Antibody variants against an archaeal CRM domain protein

The starting design is an antibody Fv that sits across a largely basic surface of a CRM domain-containing protein from Archaea. All structures and changes in binding described here are computed, not measured.

Target sequence: MIKRYGTDSALEPTLHIGKAGIEGVVEELKIQLKSRKLVKVRFLRTSFIEGDKKELMQKLADLSGSELVQTRGNTAVYSRKG

Starting design: VH: QVQLQESGPGLVKPSETLSLTCTVSGFTESEYVDHWVRQAPGKGLEWLGVISYSGSTRYNTPFTSRLTISVDTSKNQFSLKLSSVTAADTAVYYCARWDDDDWEHWGQGTLVTVSS VL: EIVLTQSPDFQSVTPKEKVTITCRASQSIDDNLHWYQQKPDQSPKLLIKHADELESGIPSRFSGSGSGTDFTLTINSLEAEDAATYYCQQDDNFPYTFGQGTKLEIK

In silico complex, binder last:
């Protein structure tokens, strides 16, 4: 359940995804998740012109080997798997 | 303070092209998208399309063959061209800029009448 | 295409009463639903973003709720200046769409 954690209100985004898309951010998200349990990513409006918001957010989880645990507007929170 | 102003002819003949420009001032952010929205007299809001500052576009389905949205970043302007207009295209046309801090900036709107 | 259906289309309301306007999406849009107010001869004005976040400068008598497909705009203690047309709008997926509008008038 994406909303069950509810931990994002105090968490600040440390990654932003713009027109270049998610490919340039995958490795940085992996790096941040080595030292942090949760990472919040802000998807800039330009990132959505070529695709579906929900699919893009999930694709980032899949490519980074992480779990999408919460979404709120144009932000998503990713967790290290197990 | 951010201001958007629509400009262009208020009267267009049927079968011709409606052309509008939105000029943006006071905006300093580097990430944004620009929209055109219209409203026929007495009717609701209709989203026409969006363009990014880099030129990527999306258009509402009924308009894909007639609508072109473009940018001129050197003048801080974006434009709308709607070809082959009919009386059904008579509306107030709004431009808007949406930035990534969830702020929305709208123009005042300009009435375009399509009439012989 | 995601269709947003508002209810009611029109409402005549007494000042100081509570007003509720609903918006139903034809598919889940999570919290990607926004509410606008439009007064005669004015551009739309954002009131509520992401279903329930009050925009800066908007009076606290406005609130929003919902997620998924069912959303509500509430005006607690209606004031005369709240006479306007209200629209919901989604940015979950293209094309972006507006509801058909709800016109509020003061009795």
């Amino acid at each position: 359940m994406i909303k069950r954690y509810g931990t994002d209100s105090a968490l600040e985004p440390t990654l932003h995804i713009g027109k270049a898309g998610i490919e340039g951010v995958v490795e940085e998200l992996k790096i941040q998740l080595k030292s942090r349990k949760l990472v919040k990513v802000r998807f800039l409006r330009t990132s959505f012109i070529e695709g579906d918001k929900k699919e893009l957010m999930q694709k980032l989880a899949d490519l980074s080997g992480s779990e999408l645990v919460q979404t709120r507007g144009n932000t998503a929170v990713y967790s290290r798997k197990g | 303070q951010v201001q958007l102003q629509e400009s262009g002819p208020g009267l267009v003949k049927p079968s011709e092209t409606l052309s509008l420009t939105c000029t943006v001032s006071g905006f300093t952010e580097s990430e944004y998208v620009d929209h055109w929205v219209r409203q026929a007299p007495g009717k609701g809001l209709e989203w026409l399309g969006v363009i990014s500052y880099s030129g990527s576009t999306r258009y509402n389905t009924p308009f894909t063959s007639r609508l072109t949205i473009s940018v001129d970043t050197s003048k801080n302007q974006f434009s709308l061209k709607l070809s082959s207009v009919t009386a059904a295209d008579t509306a107030v046309y709004y431009c808007a800029r949406w930035d990534d801090d969830d702020w929305e900036h709208w123009g005042q709107g300009t009435l375009v009448t399509v009439s012989s | 295409e995601i269709v947003l259906t508002q209810s009611p289309d029109f409402q005549s309301v007494t000042p100081k009463e509570k007003v509720t306007i609903t918006c139903r999406a034809s598919q889940s849009i999570d919290d990607n639903l926004h509410w606008y107010q439009q007064k005669p001869d004015q551009s739309p004005k954002l009131l509520i973003k992401h279903a329930d976040e009050l925009e800066s400068g908007i009076p606290s008598r406005f609130s929003g709720s919902g997620s998924g497909t069912d959303f509500t705009l509430t005006i607690n203690s209606l004031e005369a200046e709240d006479a306007a047309t209200y629209y919901c709008q989604q940015d979950d997926n293209f094309p972006y769409t507006f509801g058909q509008g709800t016109k509020l008038e003061i009795k």

Numbering is sequential along each chain. Antibody residues carry VH or VL, and residues without a prefix belong to the target.

VL meets the target mostly through acidic side chains. VL D31, VL D52 and VL E53 surround R72, VL D30 and VL D92 pair with K54, and VL D91 pairs with K53 and R45. VH covers L44 and the helical residues R45, T46 and I49, and reaches the loop residue K19. Each variant is built on the current lead, initially this design, and compared with it.

VH S54I, in CDR-H2, is predicted to be neutral. Serine only grazes K19, whereas isoleucine packs against it. The added contact brings no evident advantage, and the mutation is not kept.

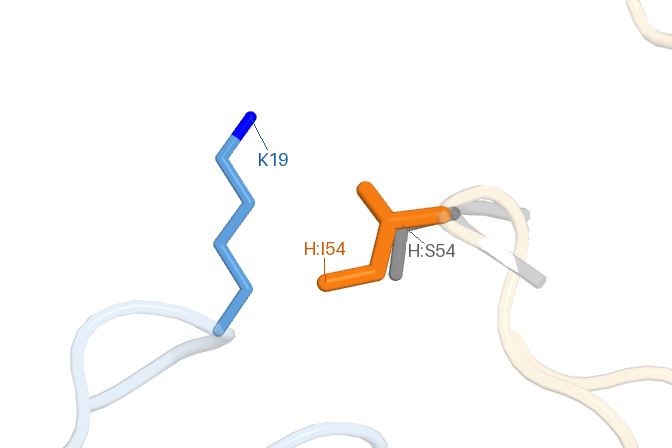
VH S54I beside K19, with the old side chain in gray, the new one in orange and the target in blue. These views use one predicted model apiece and draw its polar contacts as dashes; only those that persist from model to model count as bonds in the text.

VH D102W/VL N32Y scores below the current lead. In CDR-H3, tryptophan trades salt bridges with R42 and R45 for packing on R45. In CDR-L1, tyrosine gives up a hydrogen bond to K53 and bonds to the G73 backbone instead, while neighbouring VL D31 loses its hold on R72. Either mutation could be responsible.

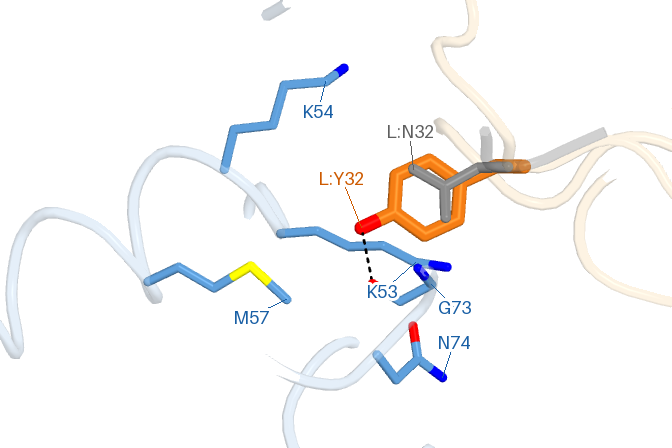
VL N32Y among K53, K54, G73 and N74.

VL N32E is predicted to be strongly deleterious. Asparagine packs against K53 and hydrogen-bonds to it, and an acid might seem a natural partner for that lysine. However, the variant cannot be placed reliably on the target, so there are no new contacts to explain the result.

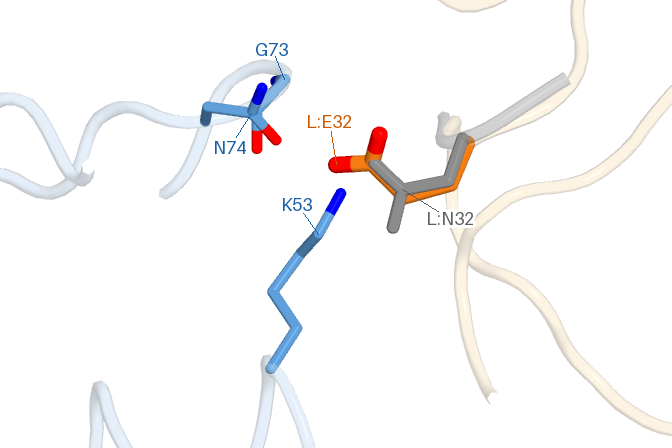
VL N32E laid onto the earlier design's pose, near K53, G73 and N74.

VL D52S, in CDR-L2, scores below the current lead. Aspartate forms a salt bridge with the strand residue R72, while serine makes no lasting contact. VL D91 also loses its bridge to R45. The charge appears to matter even though other acids flank the same arginine.

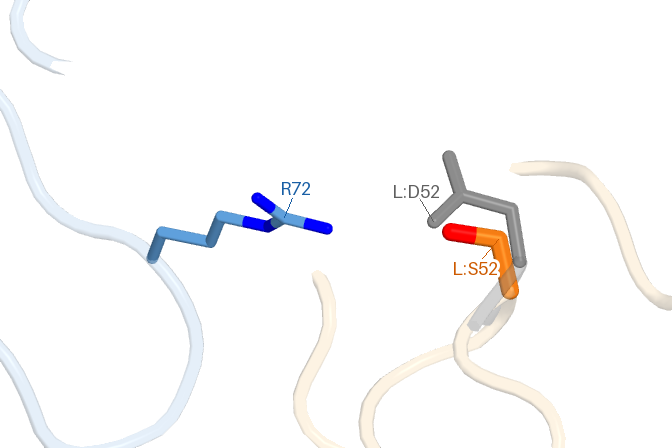
VL D52S next to R72.

VH R58L, in CDR-H2, is predicted to be deleterious. Arginine lies against I49 and hydrogen-bonds to its backbone. Leucine is shorter, has no side-chain donor and hardly reaches I49.

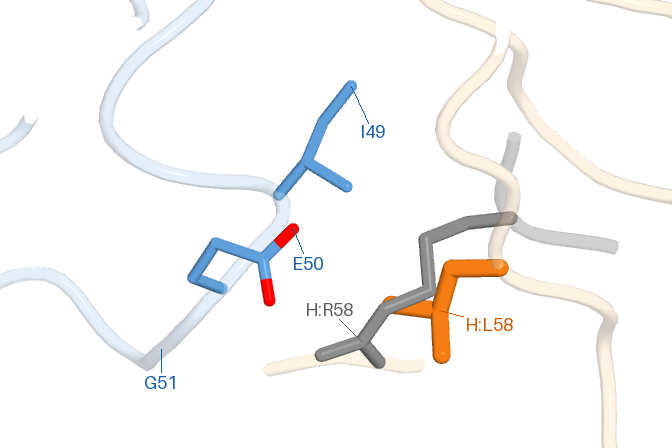
VH R58L with I49, E50 and G51.

VH R58Y also scores below the current lead. Despite its size and hydroxyl group, tyrosine only brushes I49, and VH D102 loses its salt bridge with R45. Both replacements suggest that reaching this stretch of backbone takes a long, flexible hydrogen-bond donor.

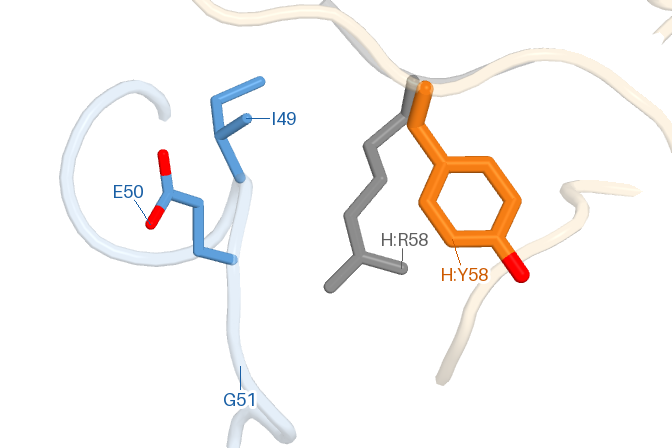
VH R58Y with I49, E50 and G51.

In CDR-H3, VH D100W is predicted to be deleterious. The aspartate rests on L44 and bonds to R42 through its own backbone. Tryptophan spreads over H16, R42 and L44, but that bond disappears. The bulky ring may shift the loop, in which case broader packing comes at the cost of polar geometry.

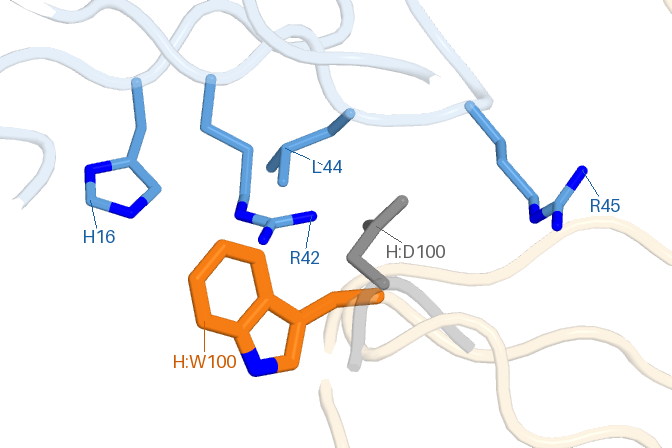
VH D100W among H16, R42, L44 and R45.

VH S52L/VH D100Y scores far below the current lead. Originally, VH S52 lies at the edge of T46 and I49, and VH D100 engages R42 and L44. With both enlarged, the model finds no dependable binding position. Crowding is possible, but the effect cannot be assigned to either site.

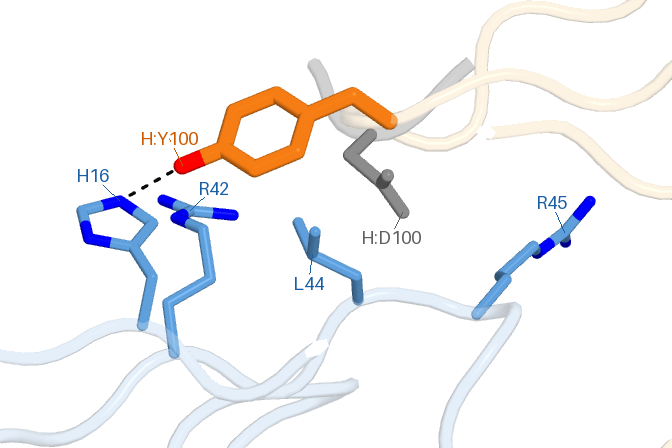
VH D100Y with H16, R42, L44 and R45.

VL N93K, in CDR-L3, is predicted to be beneficial. Asparagine scarcely meets the target's D52, an acidic loop residue on this mostly basic face. Lysine packs against it and forms a salt bridge, and the backbone of VL F94 gains a hydrogen bond to it as well. Elsewhere, VH E104 replaces VL D91 as a partner of R45, and VH R58 stops packing on I49. Matching the local charge probably explains the gain, and this variant becomes the current lead.

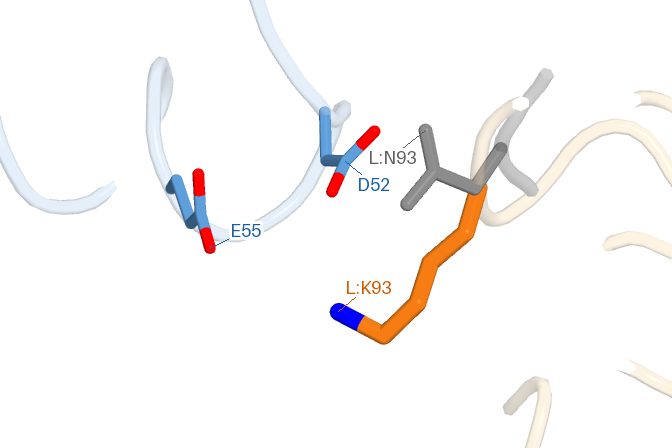
VL N93K near the target's D52 and E55.

VL D31S, in CDR-L1, scores far below the new lead. Aspartate packs against R72, pairs with its charge and hydrogen-bonds to the G73 backbone. Serine keeps only a faint contact with either residue, so one small substitution removes what looks like an anchor of the interface.

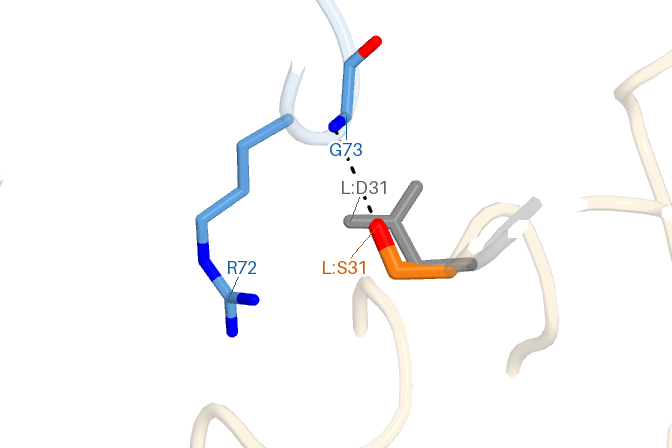
VL D31S beside R72 and G73.

VL H50Y, in CDR-L2, is predicted to be neutral. Tyrosine preserves the backbone hydrogen bond to R72 and the packing on G73, and adds hydrogen bonds to R45 and N74. Meanwhile, R45 switches from VH E104 back to VL D91, and VL F94 loses its packing on F48. Gains and losses may cancel, and histidine stays.

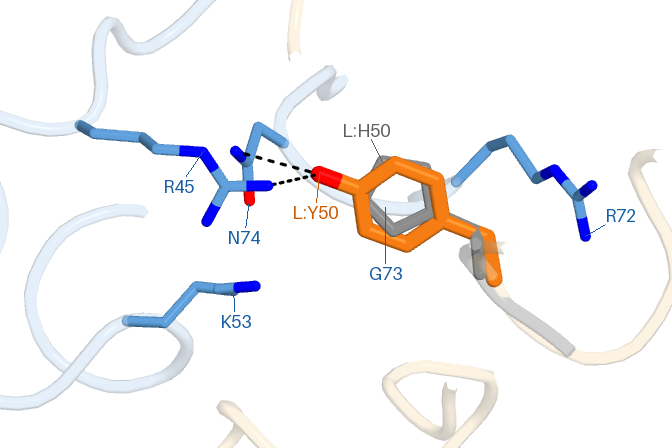
VL H50Y among R45, R72, G73 and N74.

VL D31W/VL Y96M is predicted to be strongly deleterious. It removes the aspartate that holds R72 and G73, along with a CDR-L3 tyrosine that just skims F48. The resulting complex is too uncertain for its contacts to be read. Loss of the aspartate is a plausible cause given VL D31S, but methionine may contribute.

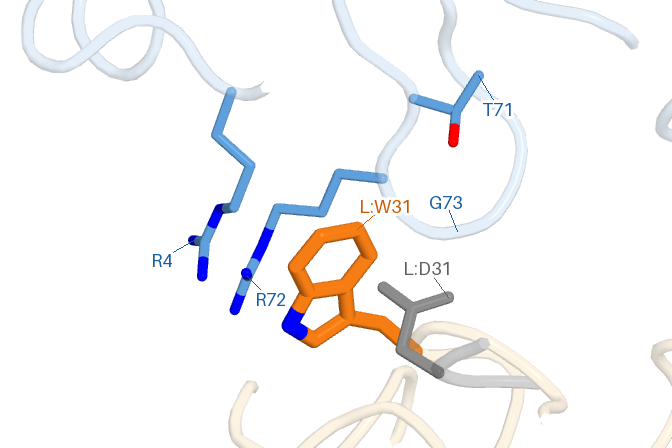
VL D31W with R4, T71, R72 and G73.

VH Y53Q, in CDR-H2, scores above the current lead. Tyrosine packs against K19 and T46, while glutamine makes only glancing contact with K19. Around it, VH E31 settles onto K19 and VH S52 onto I49, although VH V33 leaves R45. The glutamine's own contacts do not explain the gain, but removing the ring may let its neighbours fit better. It joins VL N93K in the current lead.

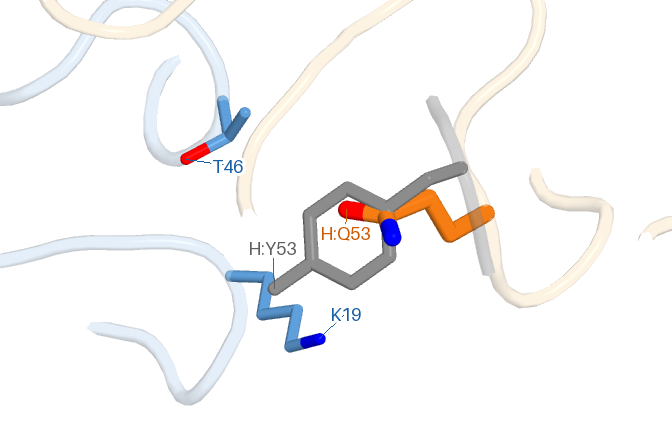
VH Y53Q beside K19 and T46.

VL D31H is predicted to be deleterious. Like aspartate, histidine packs against R72, but it lacks the hydrogen bond to the G73 backbone, and VL E53 no longer packs on R72. Simply occupying this position appears to be insufficient.

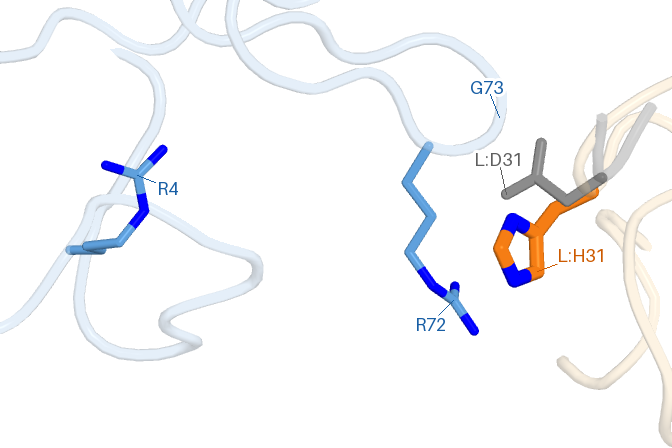
VL D31H near R4, R72 and G73.

VH Y32L/VL D52R scores below the current lead. In CDR-H1, leucine loses the tyrosine's marginal contact with T46. In CDR-L2, arginine puts a positive charge beside R72 where there was a salt bridge. Bonds from VH R58 to the E50 backbone and from VH E104 to R45 also disappear. Repulsion is a likely contributor, consistent with the preference for aspartate over serine here, though the mutations are not tested separately.

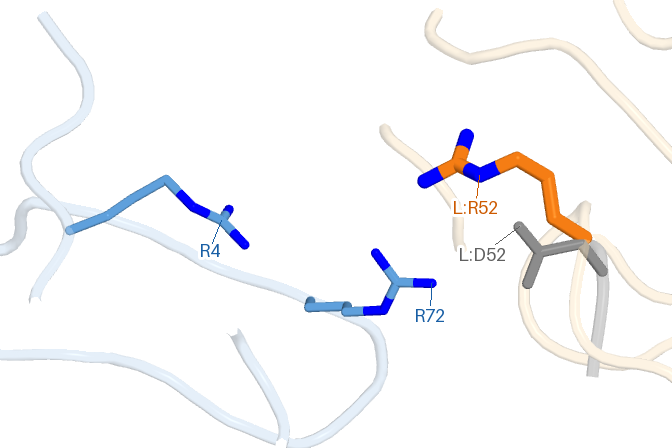
VL D52R with R4 and R72.

VH W103T, in CDR-H3, scores level with the current lead. The tryptophan bonds to R45 through its backbone, whereas threonine is hardly in contact. Neither that bond nor the large ring seems essential in this setting, and the lead is unchanged.

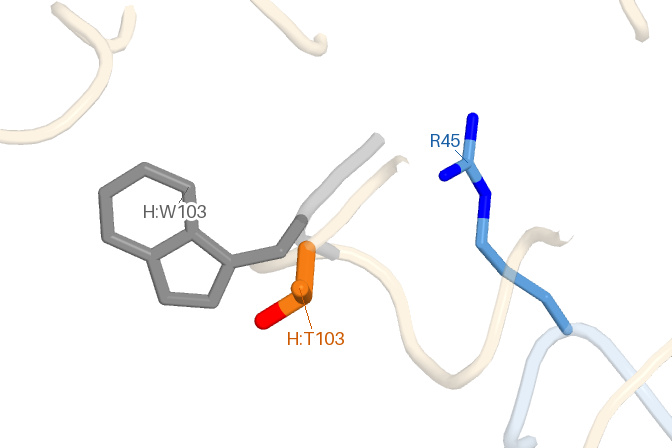
VH W103T next to R45.

VH D102F/VL F94Y is predicted to be beneficial. In CDR-L3, tyrosine retains the packing on F48 and the backbone bond to the target's D52, while adding a hydrogen bond to the F48 backbone and packing on G51. In CDR-H3, phenylalanine gives up the aspartate's salt bridge and backbone bond to R45 and finds no stable partner. However, VH D100 now bonds to the R45 backbone, and VH W103 packs against that residue. The new hydroxyl, an adjustment of CDR-H3 or both could account for the gain. Both mutations enter the current lead.

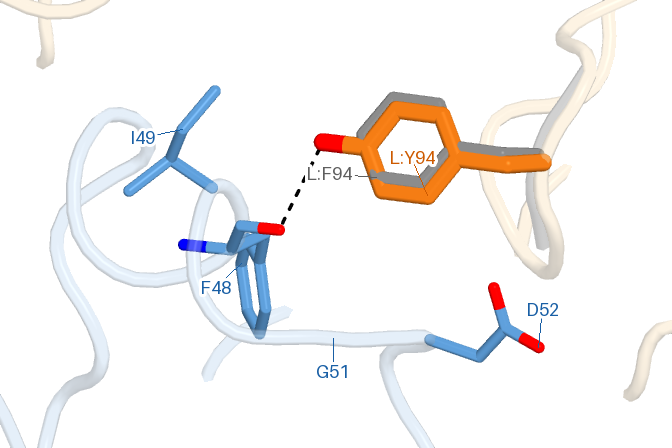
VL F94Y among the target's F48, I49, G51 and D52.

VL D31Y/VL Y94N scores far below that lead. VL Y31 still lies against R72 but has neither the salt bridge nor the bond to G73. VL N94 keeps only its backbone bond to the target's D52, losing F48 and G51. The new contacts of VH D100 and VH W103 with R45 are lost too. Both mutated sites shed interactions, so their shares of the effect are unknown.

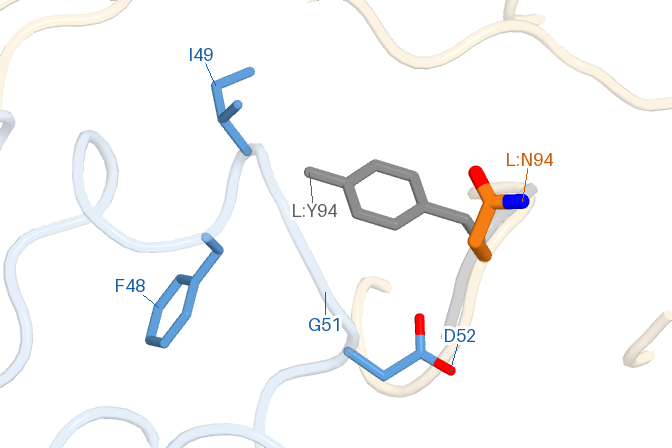
VL Y94N with the target's F48, I49, G51 and D52.

The best design overall carries VH Y53Q/VH D102F/VL N93K/VL F94Y. It scores far above the starting design in predicted binding, and its interface is modelled with confidence.

Final design: VH: QVQLQESGPGLVKPSETLSLTCTVSGFTESEYVDHWVRQAPGKGLEWLGVISQSGSTRYNTPFTSRLTISVDTSKNQFSLKLSSVTAADTAVYYCARWDDDFWEHWGQGTLVTVSS VL: EIVLTQSPDFQSVTPKEKVTITCRASQSIDDNLHWYQQKPDQSPKLLIKHADELESGIPSRFSGSGSGTDFTLTINSLEAEDAATYYCQQDDKYPYTFGQGTKLEIK

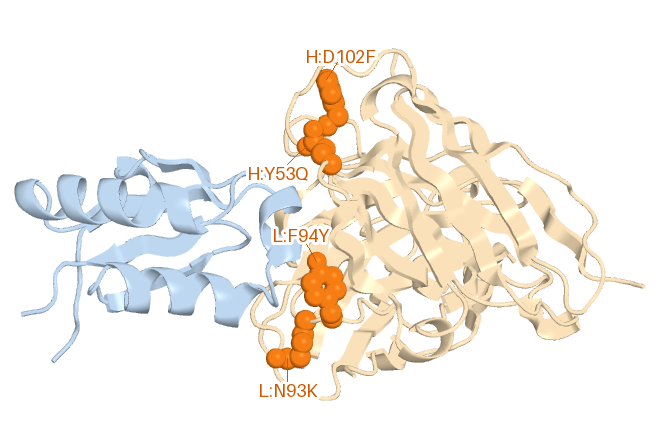
The whole final complex, with the target in pale blue, the antibody in pale orange and side chains that differ from the start as orange spheres.

The predictions favor a binder that matches this target's charges locally. R72 calls for acids, especially aspartate at VL 31, which also reaches the G73 backbone, and at VL 52, with VL E53 alongside. K53 is held by VL N32 and VL D91, and K54 by VL D30 and VL D92, although those aspartates are never varied. The target's D52 calls for the opposite charge, a lysine at VL 93.

Along the target's helix, the predictions favor side chains that can bond to exposed backbone: arginine at VH 58, aspartate at VH 100 and tyrosine at VL 94, the last assessed only together with phenylalanine at VH 102. Near K19, glutamine is preferred to tyrosine at VH 53. The changes to avoid are replacing VL D31, removing or reversing the charge at VL 52, putting glutamate at VL 32 and placing a large ring at VH 100. Extra contact alone, as at VH 54 or VL 50, is no reason to expect tighter binding.